Client: My starting nanobody is QVQLVESGGGLVQAGGSLRLSCAVSGRTSSIKTLGWFRQAPGKEREFVATINSVGNSTLYADSVKGRFTISRDTAKNMVFLQMNSLKIEDTALYYCAVSRRFVFSPEDFAGSADYWGQGTQVTVSS

Its target, the FKBP-type PPIase domain of trigger factor from Francisella tularensis subsp. novicida, is DDKVTIDFVGKKDGEAFEGGTANDTDVIIGSGQMIPGFEDGIIGMKKGEQKTITVTFPQDYQNKDLAGAETTFDITVKKIQQAELP

Folding the sequences together gives this model.
């Protein structure tokens, strides 16, 4: 429901992988815009907080180097915009 | 609904340049990734380049790195593909595409794209 703006660096085997780094990315919690587990890992983070989360890519992911891979994402929360309630 | 309209294709000699444009309209606020694909006759559709909606992260196919540049004009809702040093192998129908999902690798954009343009033909002659 909330919109969270983050920077992140994704790593596989301790090394940043191509396509896994982004800045100023908006994530709407519950939207499914990120890979499974990613949004769950940032729930409860506060503005300015940094956290490393572990996310396993789906086994059927089309990139063979990432499919089924256990990765980490170093996340920094830049901004939180709460959803308006009725 | 999101609509995509490509332009800028044509006939060009090898070594030449073209700039493709994609006008994006409709409900654009949920778009996370924009990009270009191409399909040559008898071949599967191939990823060319992506850019995130903010415009600060790009990915390119190895075959076009150093020759093609993807960019966007957020104010005009445009995505561009500057194609330099064109080769005969670049001949293809070029498609603009967008996804509501963040794309972590070039290979996955085709499977995540929600909207596609009709395509613009680029033909490179010797």
């Amino acid at each position: 429901d909330d919109k969270v703006t983050i920077d992140f660096v994704g790593k596989k085997d301790g090394e940043a992988f191509e396509g896994g780094t982004a800045n100023d990315t908006d994530v709407i919690i519950g939207s499914g815009q990120m890979i499974p587990g990613f949004e769950d890992g940032i729930i409860g983070m506060k503005k300015g907080e940094q956290k490393t989360i572990t996310v396993t890519f789906p086994q059927d992911y089309q990139n063979k180097d990432l499919a089924g891979a256990e990765t980490t994402f170093d996340i920094t929360v830049k901004k939180i915009q709460q959803a308006e309630l009725p | 609904q999101v609509q995509l309209v490509e332009s800028g294709g044509g006939l060009v000699q090898a070594g030449g340049s073209l700039r493709l444009s994609c006008a994006v309209s409709g409900r654009t606020s949920s778009i996370k990734t924009l990009g270009w694909f191409r399909q040559a006759p008898g071949k599967e559709r191939e990823f060319v380049a992506t850019i995130n909606s903010v415009g600060n992260s790009t990915l390119y196919a190895d075959s076009v790195k150093g020759r093609f540049t993807i960019s966007r004009d957020t104010a005009k809702n445009m995505v561009f593909l500057q194609m330099n040093s064109l080769k005969i192998e670049d001949t293809a129908l070029y498609y603009c595409a967008v996804s509501r999902r963040f794309v972590f690798s070039p290979e996955d954009f085709a499977g995540s794209a929600d909207y596609w343009g009709q395509g613009t033909q680029v033909t490179v002659s010797s």

How does it sit?

Consultant: All structures and binding effects here are model predictions, with no experiment behind them. Numbering each chain sequentially, CDR3 supplies most contacts. Its F102 lies against target F8, A22 and M34, while F104 occupies a hydrophobic pocket lined by target F8, M34, I35, F57 and F73. CDR1 meets target D26 and Q33, and CDR2 reaches target E18 and G19. This design is our first baseline, and each round mutates the best nanobody so far.

Client: Round one is D108K. The aspartate rests against target Y61 and hydrogen-bonds to it.

Consultant: The predicted effect is strongly negative, and no reliable binding pose emerges. Lysine reverses the charge and cannot accept a hydrogen bond, which probably costs the link to Y61.

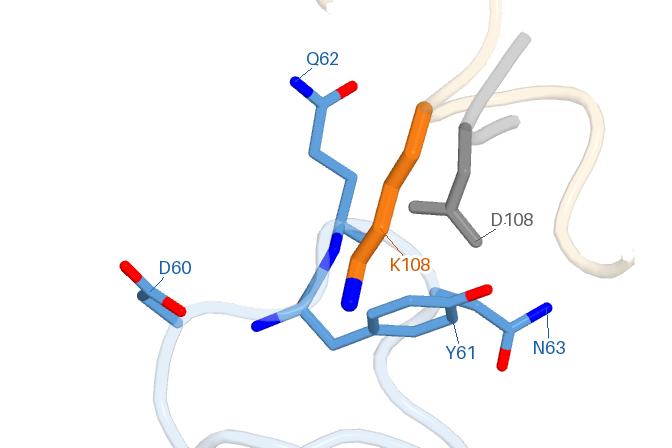
D108K overlaid on the earlier pose near target D60, Y61, Q62 and N63, with old side chains gray, new ones orange and target residues blue. The close-ups each come from a single predicted structure, whose polar contacts are dashed; some don't hold up in repeat predictions, and the text doesn't count them.

Client: What about L59K+D108Y? L59 touches target E18 and G19, and D108 holds target Y61.

Consultant: It comes out behind in the prediction. K59 forms a salt bridge with target E18, but binder K65 loses its own. Y108 lies against target Q62 and N63 without the Y61 bond, and binder E107 stops bonding to N63. Those losses may outweigh the gains.

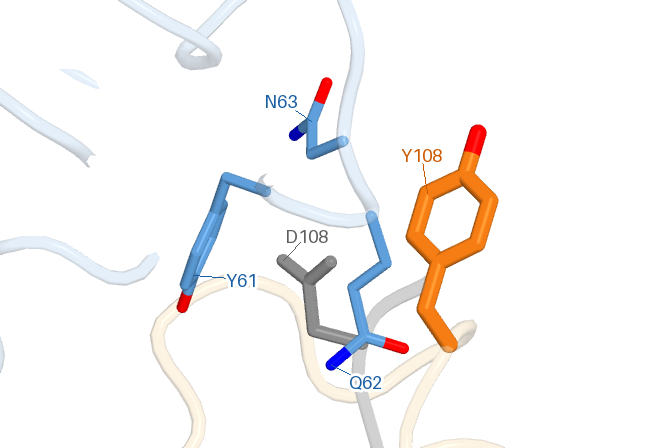
D108Y beside target Y61, Q62 and N63.

Client: Next is N56D, where the asparagine only grazes target N23 and D24.

Consultant: The predicted effect is neutral, so the baseline stays. Aspartate hydrogen-bonds to the backbone and side chain of N23, though the cost of shedding water may cancel that gain.

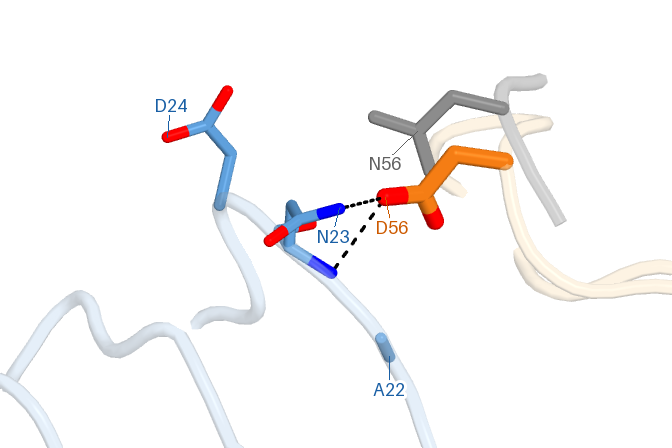
N56D with target A22, N23 and D24.

Client: And K32L? That lysine bonds to the backbone of target D26 and leans on target Q33.

Consultant: This comes out ahead in the prediction and becomes the baseline. Leucine gives up the hydrogen bond but keeps the Q33 contact. It plausibly fills the spot without having to partly bury a charge.

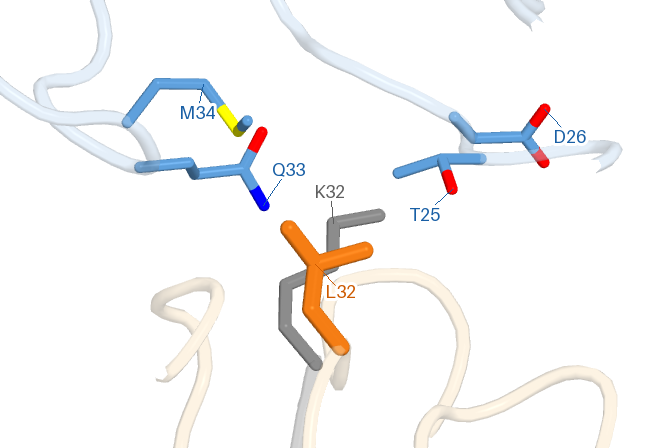
K32L among target T25, D26, Q33 and M34.

Client: Round five is F104Y. The ring now touches target F17, M34, I35, F57, Y61 and F73.

Consultant: Here the predicted effect is negative. The hydroxyl finds the backbone of I35, but contact with F17 and M34 disappears. The pocket seems to prefer a nonpolar side chain.

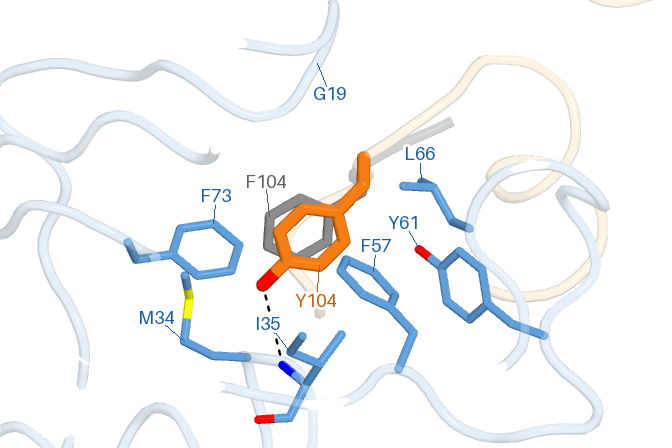
F104Y amid target M34, I35, F57, Y61 and F73.

Client: How does N52H fare? N52 just brushes target A22 and N23.

Consultant: It falls behind in the prediction. Histidine makes no lasting target contact, although binder F102 and F104 gain some. The contacts don't explain the drop; perhaps a ring crowds CDR2.

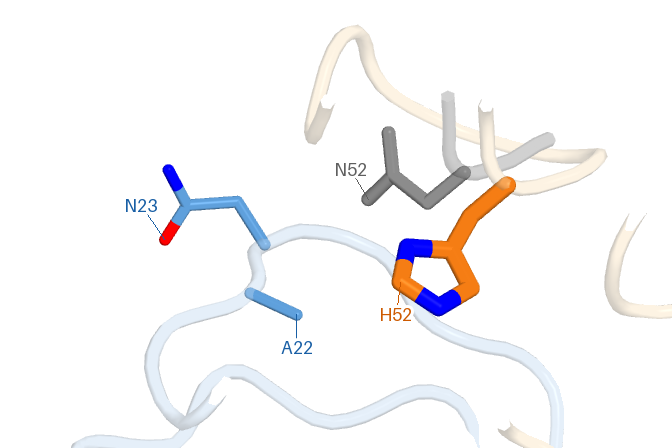
N52H near target A22 and N23.

Client: Then S57T+R100G+E107S. S57 bonds to the backbone of target T21, R100 uses its backbone to bond to target Q33, and E107 engages target Q62 and N63.

Consultant: Together, their predicted effect is negative. G100 keeps its bond, but T57 trades the T21 bond for contact with target A22, and S107 hardly reaches either partner. Lost hydrogen bonds or glycine's flexibility could be responsible.

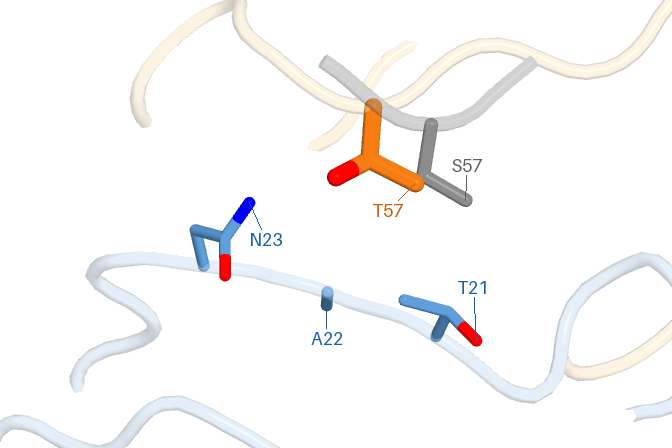
S57T alongside target T21, A22 and N23.

Client: Round eight is V54Y+S105Q+D108V. The original residues touch target D24, N63 and Y61, respectively.

Consultant: That lands far behind in the prediction, with no trustworthy pose. Removing the acid at 108 is again a suspect, but the added bulk at 54 or 105 could also matter.

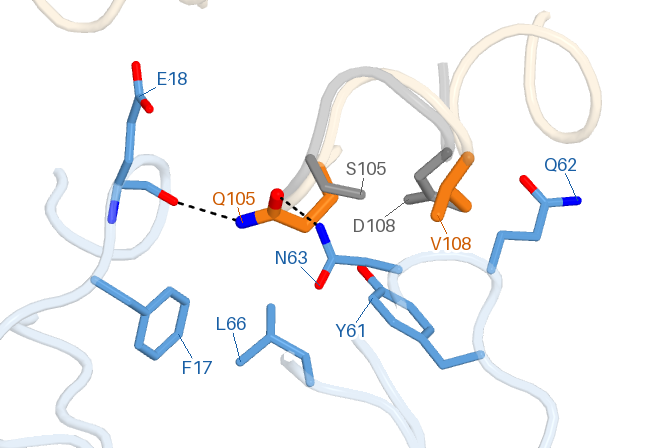
S105Q+D108V near target Y61, Q62, N63 and L66.

Client: What about V54S, at the valine resting on target D24?

Consultant: The predicted effect is positive, so it joins K32L in the baseline. Serine keeps the contact and adds a hydrogen bond to the D24 backbone. A small polar group likely suits this exposed strand.

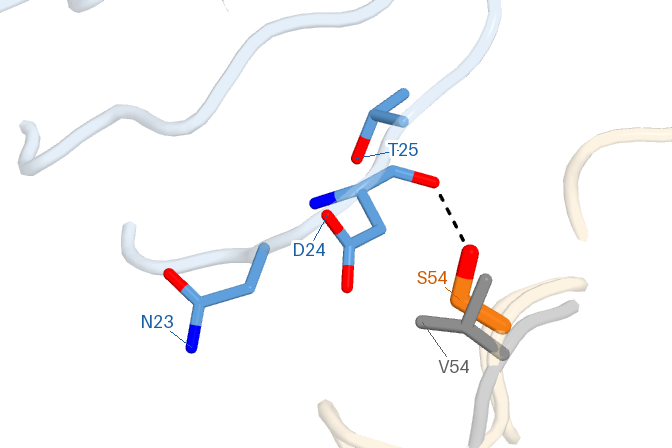
V54S against target N23, D24 and T25.

Client: Now S29F+L32K+S57T. S29 has no regular partner, L32 touches target T25 and Q33, and S57 meets target T21 and A22.

Consultant: The prediction puts it well behind. F29 finds no partner, T57 keeps the T21 bond, and K32 regains the target D26 backbone but leaves T25. Undoing the helpful leucine probably contributes, though it may not explain the whole drop.

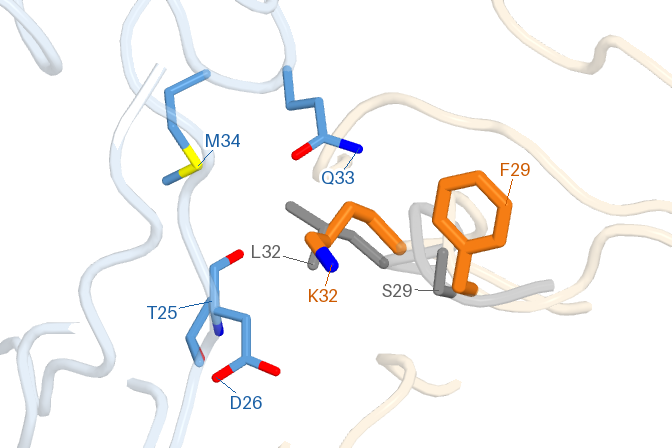
L32K+S29F with target T25, D26, Q33 and M34.

Client: Round eleven pairs N56D+S57T. In this baseline, N56 bonds to the backbone of target N23, and S57 to that of target T21.

Consultant: The pair comes out ahead in the prediction, and both are kept. Those bonds persist, D56 adds a bond to the N23 side chain, and T57 reaches target G19. Binder S54 shifts its bond to the N23 backbone, while binder K65 loses its salt bridge. CDR2 may fit the strand more snugly. N56D alone was neutral earlier, so neither mutation can take sole credit.

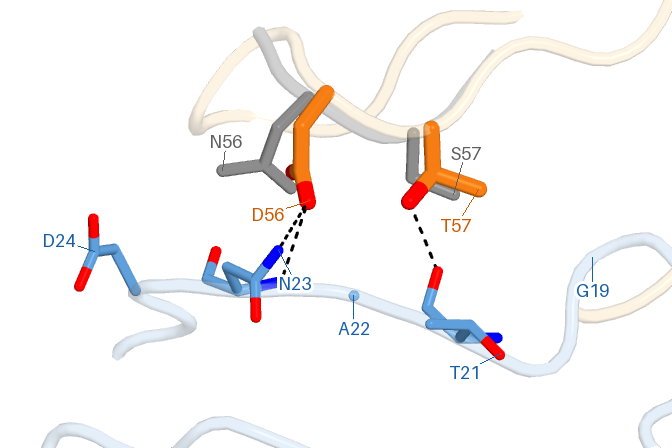
N56D+S57T along target G19, T21, A22, N23 and D24.

Client: And N52W? The asparagine sits at the fringe of target A22, N23 and T25.

Consultant: Its predicted effect is sharply negative. Tryptophan gains no stable contact, binder S54 loses target N23 and D24, and binder L32 loses T25. As with histidine, a ring probably crowds this spot.

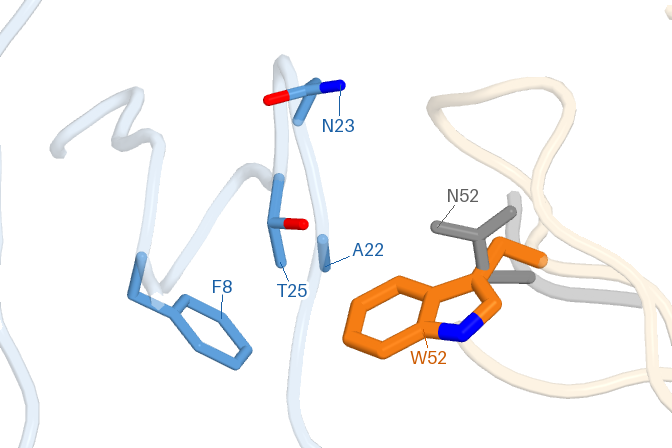
N52W near target F8, A22, N23 and T25.

Client: Next, T57L+E107L. T57 touches target G19 and bonds to target T21; E107 touches target Q62 and bonds to target N63.

Consultant: The prediction is essentially level, and neither is kept. The leucines retain contact with G19 and N63 but lose the hydrogen bonds. Binder S105 picks up a bond to N63, which may compensate.

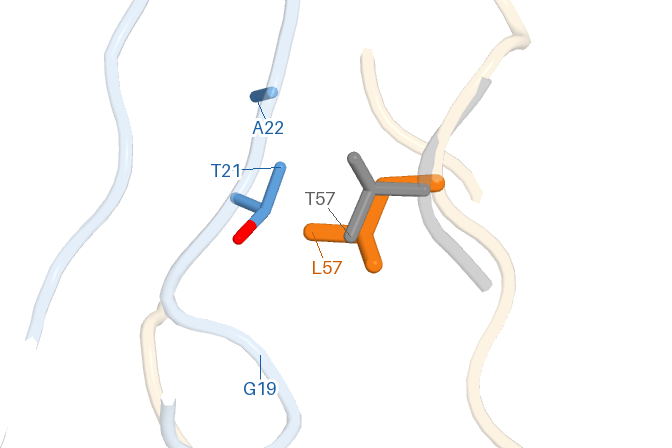
T57L beside target G19, T21 and A22.

Client: What about V103I+D108E+A113V? V103 skims target G19, D108 now touches target Y61 without bonding, and A113 has no consistent contact.

Consultant: The predicted effect is positive, making this the baseline. E108 bonds to Y61 and reaches target Q62, while contacts at 103 and 113 are unchanged. Binder S105 also bonds to Y61, and binder R101 to the backbone of target G32. Glutamate's longer reach is a plausible cause, but it isn't tested alone.

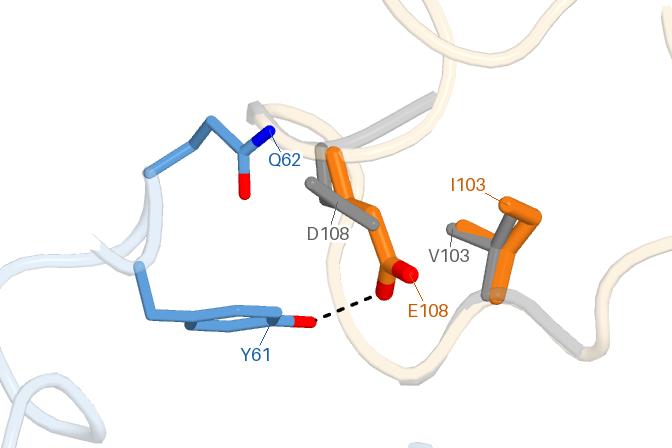
D108E+V103I with target Y61 and Q62.

Client: Round fifteen is L59Y+R100K+F104Y. L59 lies against target E18 and G19, R100 bonds to target S31 and Q33, and F104 fills the pocket.

Consultant: It comes out far behind in the prediction. Y59 gains a bond to the G19 backbone, but K100 loses S31. Y104 again bonds to target I35 while leaving target F8, F17, G20 and M34. Given its earlier result, that tyrosine is probably partly responsible.

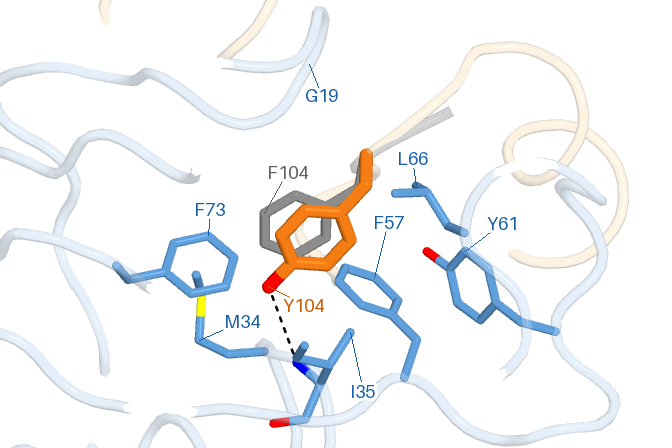
F104Y surrounded by target M34, I35, F57, Y61 and F73.

Client: And N52D+F104M? N52 is still only lightly engaged, and F104 sits in its pocket.

Consultant: There is no appreciable predicted change, so the baseline holds. D52 stays marginal, and M104 keeps most pocket contacts, though binder S54 and D56 lose some of theirs. Aspartate preserves size and methionine preserves hydrophobicity, which may explain the tolerance.

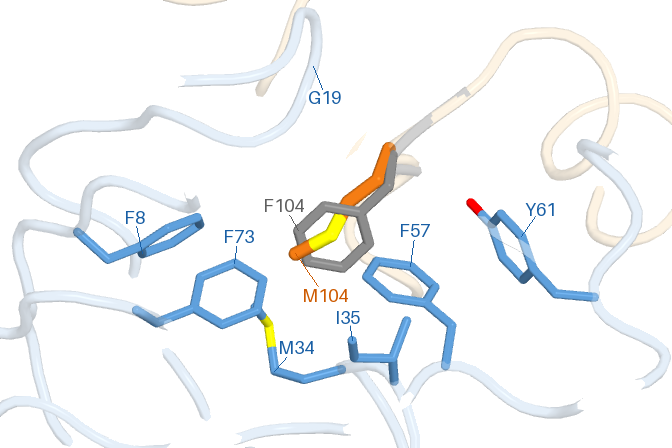
F104M among target F8, M34, I35, F57 and F73.

Client: Which design is best overall?

Consultant: The one from round fourteen, carrying K32L+V54S+N56D+S57T+V103I+D108E+A113V. It is far ahead of the start in the prediction, with a confidently modelled interface. Its sequence is QVQLVESGGGLVQAGGSLRLSCAVSGRTSSILTLGWFRQAPGKEREFVATINSSGDTTLYADSVKGRFTISRDTAKNMVFLQMNSLKIEDTALYYCAVSRRFIFSPEEFAGSVDYWGQGTQVTVSS

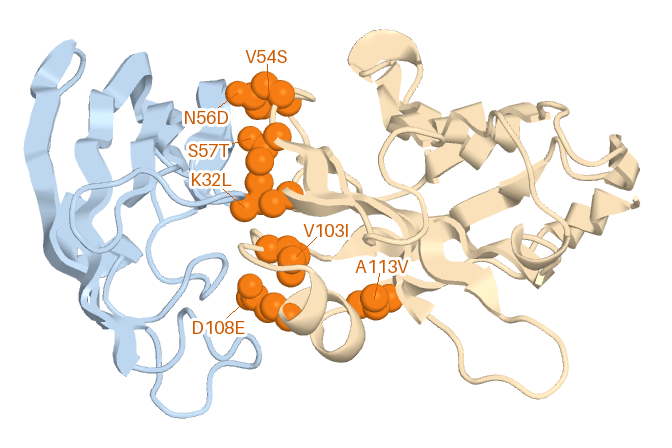
The final complex, with the target pale blue, the binder pale orange and side chains that differ from the start as orange spheres.

Client: So what does this target want from a binder?

Consultant: The predictions favor nonpolar side chains at binder 102 and 104, against the patch around target F8, M34, I35, F57 and F73. Phenylalanine serves at both, though 102 is never varied, and methionine appears tolerable at 104. They favor leucine at 32 beside target T25 and Q33, with the backbones of binder 30, 100 and 102 bonding to Q33. Small polar residues at 54, 56 and 57 suit the target strand from T21 to D24, and an acid at 108 suits target Y61, with glutamate in the best design.

They argue against rings at 52, tyrosine at 104 and removing the acid at 108, particularly for lysine. An extra hydrogen bond alone is no guarantee of better predicted binding.